# Designing a minibinder for ribosomal protein uL6

The target is the archaeal large ribosomal subunit protein uL6.

Target sequence: MDTSTKSVSASVAIPEGVRMTVSGSLVRVEGAKGRVEKDFSHTPAVFRLGDGGLVIEVPGRSRRSKALLGTIKSHIEGMIVGVTKGYTYRLKIISSHFPITVKVEGRRVSIENFIGERYKRYAEIVGETTVKVKEEDVIVSGPDKEAVGQTAANIENACKISRKDPRKFLDGIYIYQKEVGLA

Starting binder: GGEREEELRELREAAMERVRQAFRKFGPASQVRMVLDRMAEQLDPAQQRVLEGVFEEVKREVQ

Folding the sequences together gives this model.
Amino acid sequence: MDTSTKSVSASVAIPEGVRMTVSGSLVRVEGAKGRVEKDFSHTPAVFRLGDGGLVIEVPGRSRRSKALLGTIKSHIEGMIVGVTKGYTYRLKIISSHFPITVKVEGRRVSIENFIGERYKRYAEIVGETTVKVKEEDVIVSGPDKEAVGQTAANIENACKISRKDPRKFLDGIYIYQKEVGLA
Amino acid sequence: GGEREEELRELREAAMERVRQAFRKFGPASQVRMVLDRMAEQLDPAQQRVLEGVFEEVKREVQ
């Protein structure tokens, strides 16, 4: 593979009902389920809107350039899915002796009685993400896959504990399903 | 050593309890698999092997 000054490119079709705008490396996507934006200025990619959709161009023709192109294309396609259908991550509360109470408090999730602790643990809700609690399920959904994923990860990470007690390593709130669609 | 072996045994017992509970609550092995993968992120390779063995054992129990 050479390191020429040429480039590789790909296009993303923009489906009916989706509006996309580009300002430099900032790509904005809007659809029925919401809007999502991503700044790609950390990459050498160049973006141009045309009649056939969004064109993505990455300098070089190396394996690395082609991989980056594919990653960016997949990300933008995921943004389109997010604004047309949405994303949902489902988590399950797993505990033995200490029933865990989970509540949504504005832009954060509180986790009470984790392993018997009197002190609450908290997880931040990221971006345009909705959290719902139904019995033993914690349902995280929204148009932005990164925000939904990060919110779900924050909830899981709030339950990290010391390795001193193996039984406590296993209590927590865990992602058990990732799906397309708003719950 | 012996302390490590006992630690892994205790982990196995705790995992058996949780994995059986997961199969009762979820049913599909793929969802239980996903939960175990999340649990394993905090564990070392030997502990991860214990969880894997537990998963396979419980899966056979419920089939």
């Amino acid at each position: 593979m050479d390191t020429s000054t040429k480039s590789v490119s790909a296009s993303v079709a923009i489906p009916e009902g989706v509006r996309m705008t580009v300002s430099g490396s900032l790509v904005r996507v809007e659809g029925a389920k919401g809007r999502v934006e991503k700044d790609f200025s950390h990459t050498p990619a160049v973006f141009r809107l045309g009649d056939g959709g969004l064109v993505i161009e990455v300098p070089g023709r190396s394996r690395r350039s082609k991989a980056l192109l594919g990653t960016i294309k997949s990300h933008i396609e995921g943004m389109i899915v997010g604004v047309t259908k949405g994303y949902t991550y489902r988590l399950k509360i797993i505990s033995s002796h200490f029933p865990i109470t989970v509540k949504v408090e504005g832009r954060r999730v509180s986790i009470e009685n984790f392993i018997g602790e009197r002190y609450k643990r908290y997880a931040e809700i990221v971006g345009e993400t909705t959290v719902k609690v139904k019995e033993e399920d914690v349902i995280v959904s929204g148009p932005d896959k990164e925000a939904v994923g990060q919110t779900a990860a924050n909830i899981e990470n709030a339950c990290k504990i010391s390795r001193k007690d193996p039984r406590k390593f296993l209590d927590g709130i865990y992602i058990y399903q990732k799906e397309v669609g708003l719950a | 050593g012996g302390e490590r072996e006992e630690e892994l045994r205790e982990l196995r017992e705790a995992a058996m309890e949780r994995v059986r509970q997961a199969f009762r609550k979820f049913g599909p092995a793929s969802q239980v698999r996903m939960v175990l993968d999340r649990m394993a992120e905090q564990l070392d390779p030997a502990q991860q092997r214990v969880l894997e063995g537990v998963f396979e054992e419980v899966k056979r129990e419920v089939q």

All structures and binding outcomes here are computed predictions, and none has been checked by experiment.

## Helix 3

Binder Leu51 makes no lasting contact with the target. Does valine in place of Leu51 leave affinity intact?

Result: Yes, predicted affinity is about the same, so the starting design remains the incumbent, the best design so far. Val51 also stays off the target, which probably explains the tolerance.

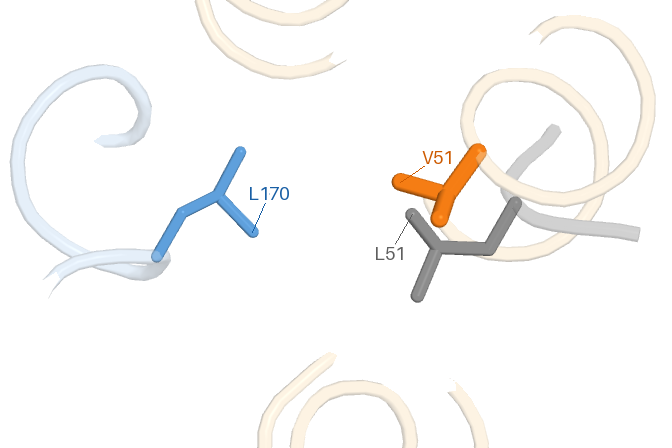
Valine (orange) in place of binder Leu51 (gray), with target Leu170 (blue). These views use one predicted model apiece and draw its polar contacts as dashes; some don't hold up in repeat predictions, and the text doesn't count them.

## The contact faces of helices 1 and 2

Binder Arg38, on helix 2, lies against target Tyr174 and forms a salt bridge with Glu156. If we put glycine in place of Arg38, do we lose affinity?

Result: No, we are predicted to gain it, and Gly38 joins the incumbent. Glycine only grazes those residues, but binder Glu41 now pairs with target Lys160, and binder Gln42 hydrogen-bonds to the target's Ile161 backbone. Removing bulk may let the helix settle better.

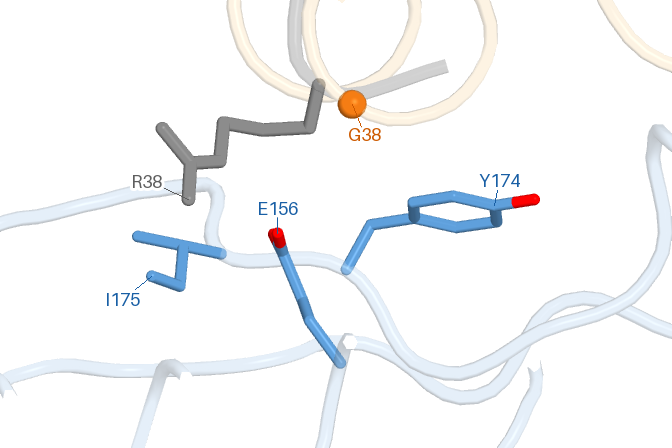
Glycine in place of binder Arg38, with target Glu156, Tyr174 and Ile175.

Binder Leu11, on helix 1, rests on target Pro166 and Leu170. Is binding preserved, improved or reduced with phenylalanine in place of Leu11?

Result: Reduced in the prediction, so leucine stays. The ring touches Pro166 but not Leu170, and binder Glu17 loses its hydrogen bond to target Ser96. A branched side chain seems to fit this nonpolar patch better than a flat ring.

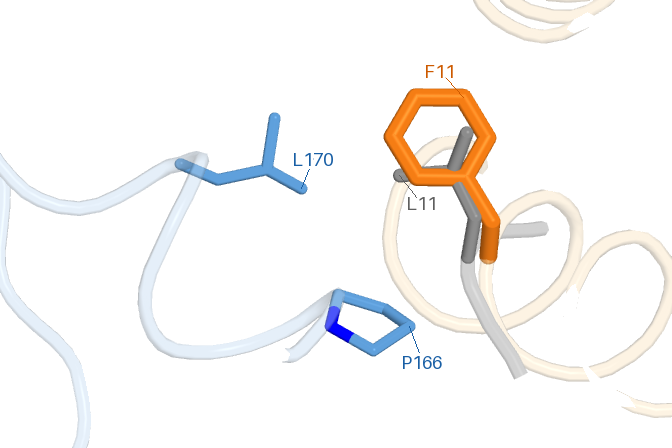
Phenylalanine in place of binder Leu11, with target Pro166 and Leu170.

Binder Leu36, on helix 2, does not consistently touch the target. Should we expect valine in place of Leu36 to keep, gain or lose binding?

Result: It is expected to gain binding, and Val36 is carried forward. Valine has no target partner either, but contacts appear along helix 1, including binder Lys25 against target Lys92. The effect is presumably indirect, through the binder's own packing.

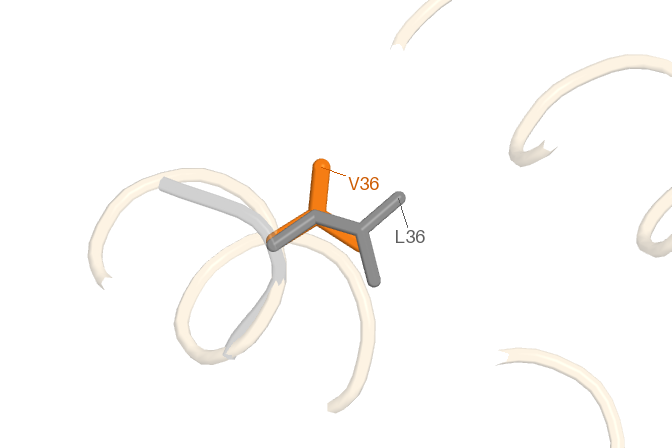
Valine in place of binder Leu36, with no target residue near enough to draw.

Binder Glu7, early in helix 1, just brushes target Pro166. Does tyrosine in place of Glu7 leave affinity intact?

Result: Yes, modelled affinity holds, and the incumbent stands. Tyr7 leans on Pro166 and hydrogen-bonds to the target's Lys164 backbone. Binder Gln42 loses its bond to target Ile161, perhaps cancelling the benefit.

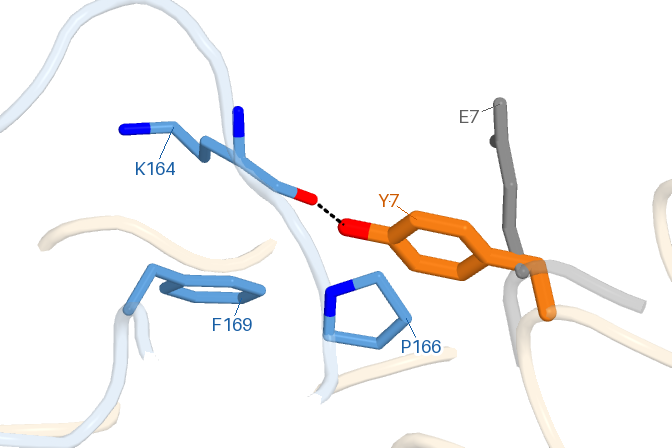
Tyrosine in place of binder Glu7, with target Lys164, Pro166 and Phe169.

Binder Gln31, on helix 2, sits against target Tyr176 and hydrogen-bonds to neighbouring Gln177. If we put valine in place of Gln31, do we lose affinity?

Result: Yes, predicted affinity falls sharply, and glutamine stays. Valine still meets Tyr176, but the hydrogen bond disappears, and binder Lys25 and Met34 also lose contacts. Glutamine's polar tip probably helps hold the binder against the target's strands.

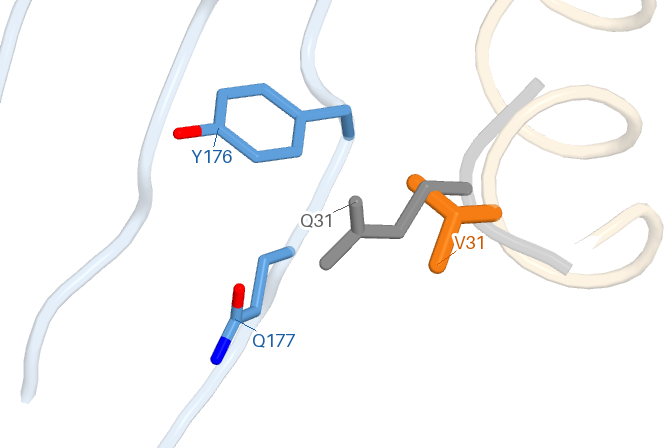
Valine in place of binder Gln31, with target Tyr176 and Gln177.

## The salt bridges

Binder Arg18, on helix 1, lies across target Ile94 and Leu170 and pairs with Asp171. Is binding preserved, improved or reduced with lysine in place of Arg18?

Result: Preserved, as computed, and the incumbent keeps arginine. Lysine retains the salt bridge, touches target Ile94 and Ser95, and hydrogen-bonds to Ser96. Either long, positive side chain appears to serve.

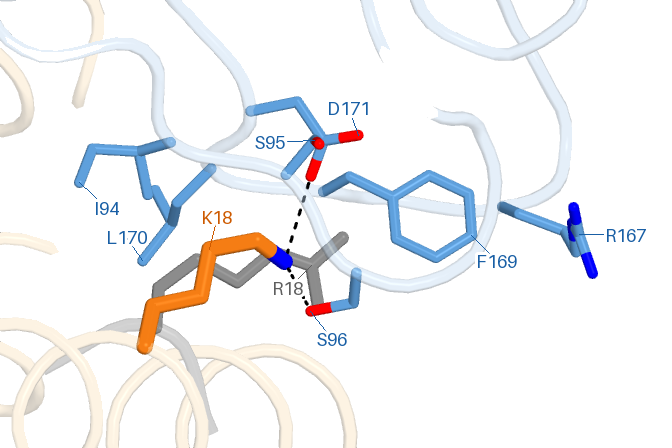
Lysine in place of binder Arg18, with target Ile94, Ser96, Leu170 and Asp171.

Binder Glu41, on helix 2, pairs with target Lys160 but sits near the target's negative Glu156. Is arginine in place of Glu41 expected to keep, gain or lose binding?

Result: It is expected to keep binding, and Glu41 remains. Arginine bridges to Glu156 instead of Lys160, apparently an even trade despite relieving the like-charge contact.

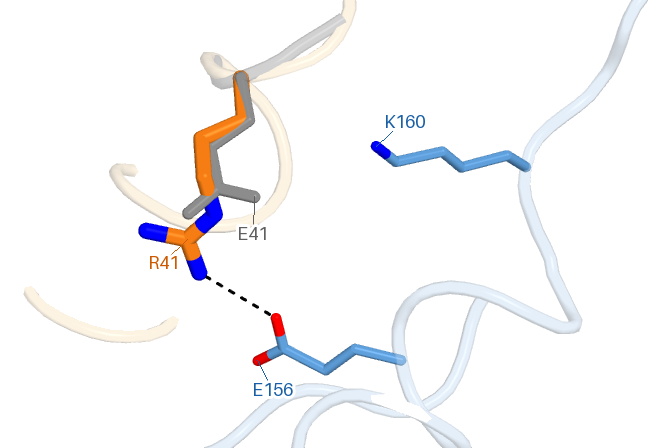
Arginine in place of binder Glu41, with target Glu156 and Lys160.

## Along the target's strands and adjoining loops

Binder Gln21, on helix 1, hydrogen-bonds to the backbone of target Ser95. Does isoleucine in place of Gln21 leave affinity unchanged?

Result: No, predicted affinity actually increases, and Ile21 enters the incumbent. It gives up the hydrogen bond and nestles against target Ser96, as binder Glu17 now does too. Close packing may be worth more here than a bond that must compete with water.

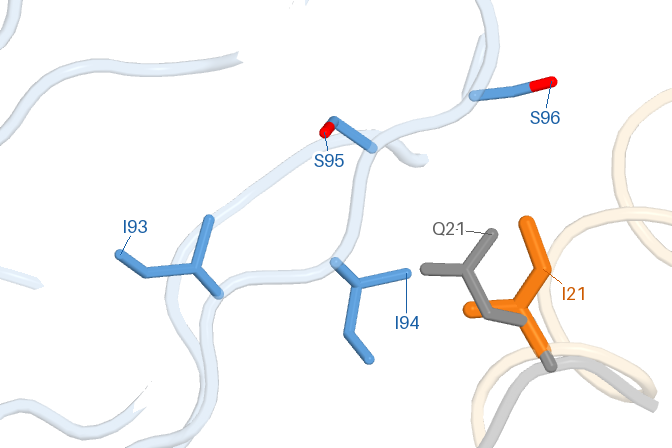
Isoleucine in place of binder Gln21, with target Ile94, Ser95 and Ser96.

Binder Phe26, late in helix 1, contacts target Lys92 and Tyr176. If we put leucine in place of Phe26, do we lose affinity?

Result: No, modelled affinity rises, and Leu26 is kept. Leucine has the same partners, while binder Ile21 now reaches target Ile94 and binder Met34 reaches target Gln177. The smaller side chain may let both helices sit more snugly.

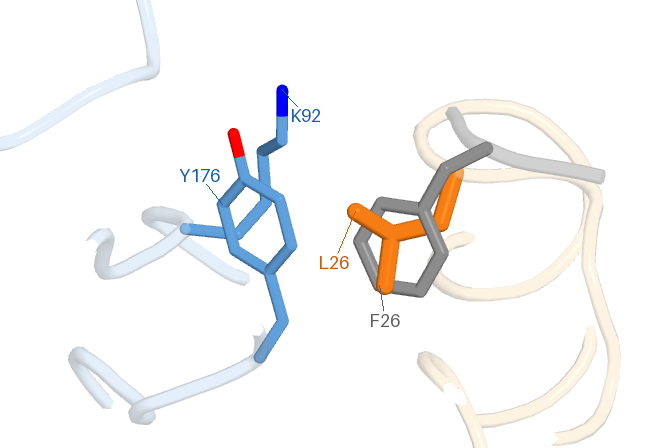
Leucine in place of binder Phe26, with target Lys92 and Tyr176.

Binder Val35, on helix 2, rests against target Tyr174. Is binding preserved, improved or reduced with arginine in place of Val35?

Result: Greatly reduced in the prediction, so valine stays. Arginine adds a salt bridge to target Glu156 and a hydrogen bond to the Ile175 backbone, but the binder shifts, and its Leu11, Ala14 and Glu17 lose contacts. The site probably lacks room for so long a side chain.

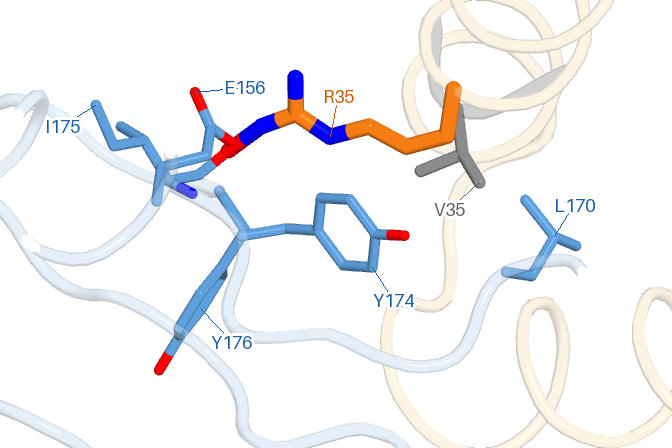
Arginine in place of binder Val35, with the old binder laid onto the new pose beside target Glu156, Tyr174 and Ile175.

One turn along, binder Met39 touches target Leu170 and Tyr174. Would tryptophan in place of Met39 be expected to keep, gain or lose binding?

Result: A large loss is expected, and methionine remains. Tryptophan adds hydrogen bonds to both partners, yet binder Leu11 comes off target Leu170 and binder Ala14 off target Phe169. The rigid ring may disturb helix 1 where flexible methionine fits.

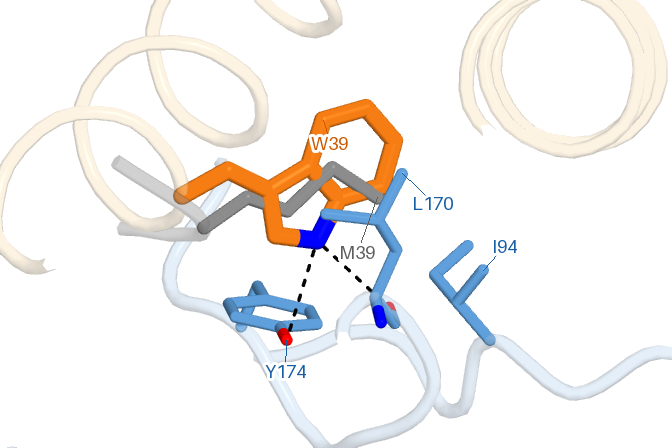
Tryptophan in place of binder Met39, with target Ile94, Leu170 and Tyr174.

## Around target Asp171, Glu156 and Glu136

In the current incumbent, binder Arg18 touches target Ile94, Ser96, Phe169 and Leu170, bonds to the Phe169 backbone and pairs with Asp171. In this setting, does lysine in place of Arg18 leave affinity intact?

Result: Yes, computed affinity is again intact, and arginine stays. Lysine preserves both the backbone bond and the salt bridge, suggesting that charge and reach matter more than the shape of the tip.

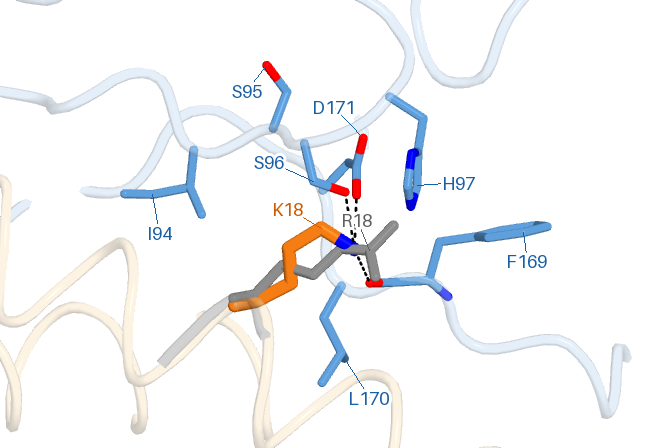
Lysine in place of binder Arg18, with target Ser96, Phe169 and Asp171.

Binder Gly38 only skims target Glu156, Lys160 and Tyr174. If we put tryptophan in place of Gly38, do we lose affinity?

Result: Yes, predicted affinity falls, so glycine is retained. Tryptophan presses against those residues and target Asn157, but binder Ala14 and Met34 lose contacts. As with arginine, bulk here seems to buy local contact at the expense of overall fit.

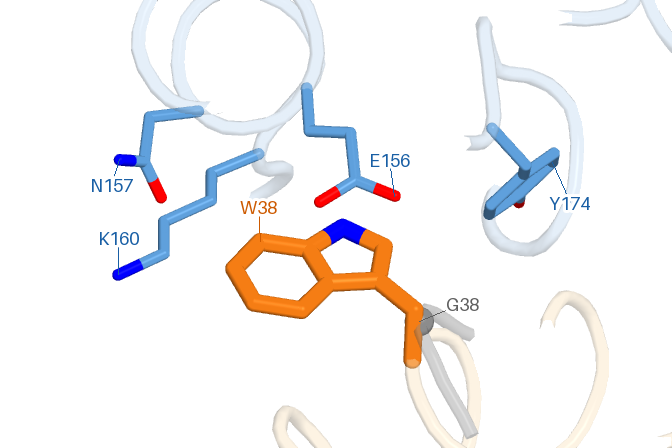
Tryptophan in place of binder Gly38, with target Glu156, Asn157, Lys160 and Tyr174.

Binder Lys25, on helix 1, lies along target Lys92, bonds to the Ile93 backbone and forms a salt bridge with Glu136. Is binding preserved, improved or reduced with arginine in place of Lys25?

Result: Preserved, as modelled, leaving the incumbent unchanged. Arginine keeps the packing and backbone bond without the salt bridge, so that bridge may contribute little.

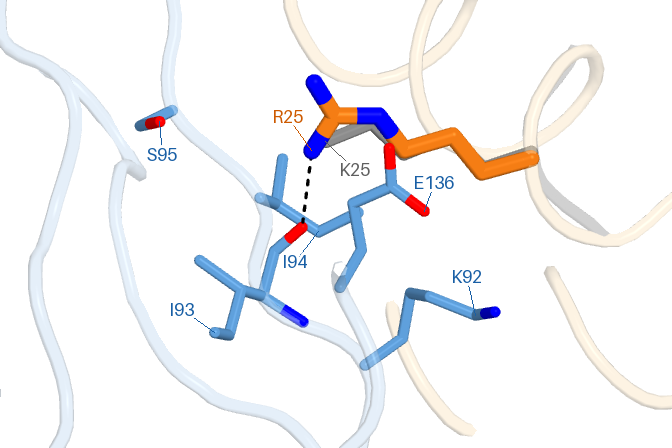
Arginine in place of binder Lys25, with target Lys92, Ile93 and Glu136.

## Facing target Tyr174

Binder Val35 still sits against target Tyr174. Should we expect tryptophan in place of Val35 to keep, gain or lose binding?

Result: It is expected to lose binding, and valine stays. Tryptophan extends to target Lys92 and Ile94, while binder Arg18 loses its contact with Ile94 and its bond to target Phe169. Crowding would explain both this outcome and that of arginine at position 35.

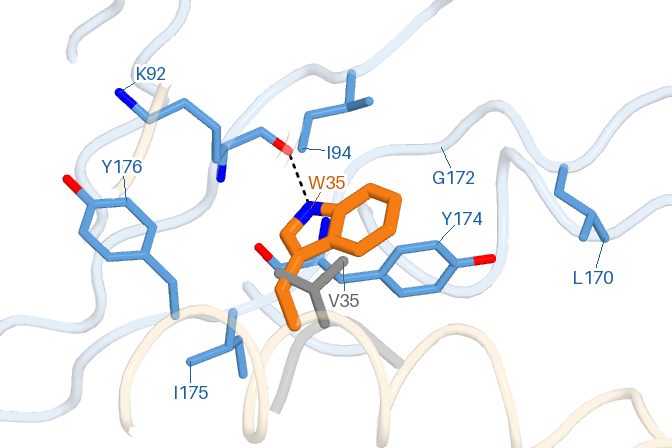
Tryptophan in place of binder Val35, with target Lys92, Ile94, Tyr174 and Ile175.

## The whole interface

The best design carries Ile21, Leu26, Val36 and Gly38. It is predicted to bind far better than the start, with a confidently modelled interface.

Final binder: GGEREEELRELREAAMERVRIAFRKLGPASQVRMVVDGMAEQLDPAQQRVLEGVFEEVKREVQ

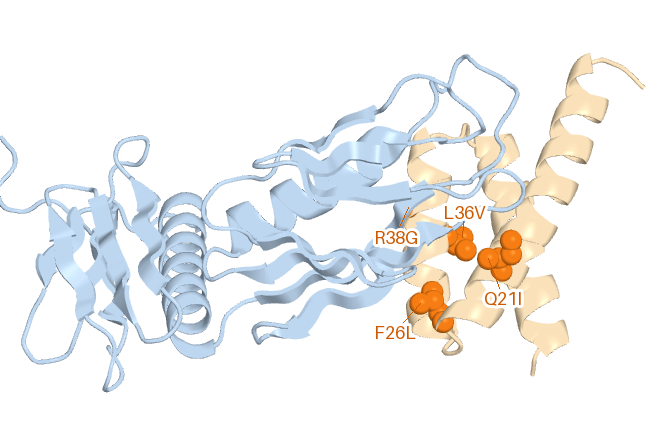
The final complex, with the target pale blue, the binder pale orange and side chains that differ from the start as orange spheres.

On binder helix 1, the predictions favor branched nonpolar side chains: Leu11 against target Leu170, Ile21 against target Ile94 and Ser96, and Leu26 against target Lys92 and Tyr176. Positions 18 and 25 accept either lysine or arginine, with 18 pairing to target Asp171.

On helix 2, they favor a hydrogen-bonding glutamine at 31 for target Gln177, and compact valine at 35 and flexible methionine at 39 around target Tyr174. They also prefer glycine at 38 and, away from the target, valine at 36.

They argue against removing the polar tip at 31, placing large rings at 11 or 39, and adding bulk at 35 or 38. On this target, a larger side chain often gains contacts of its own while costing the binder others that appear to matter more.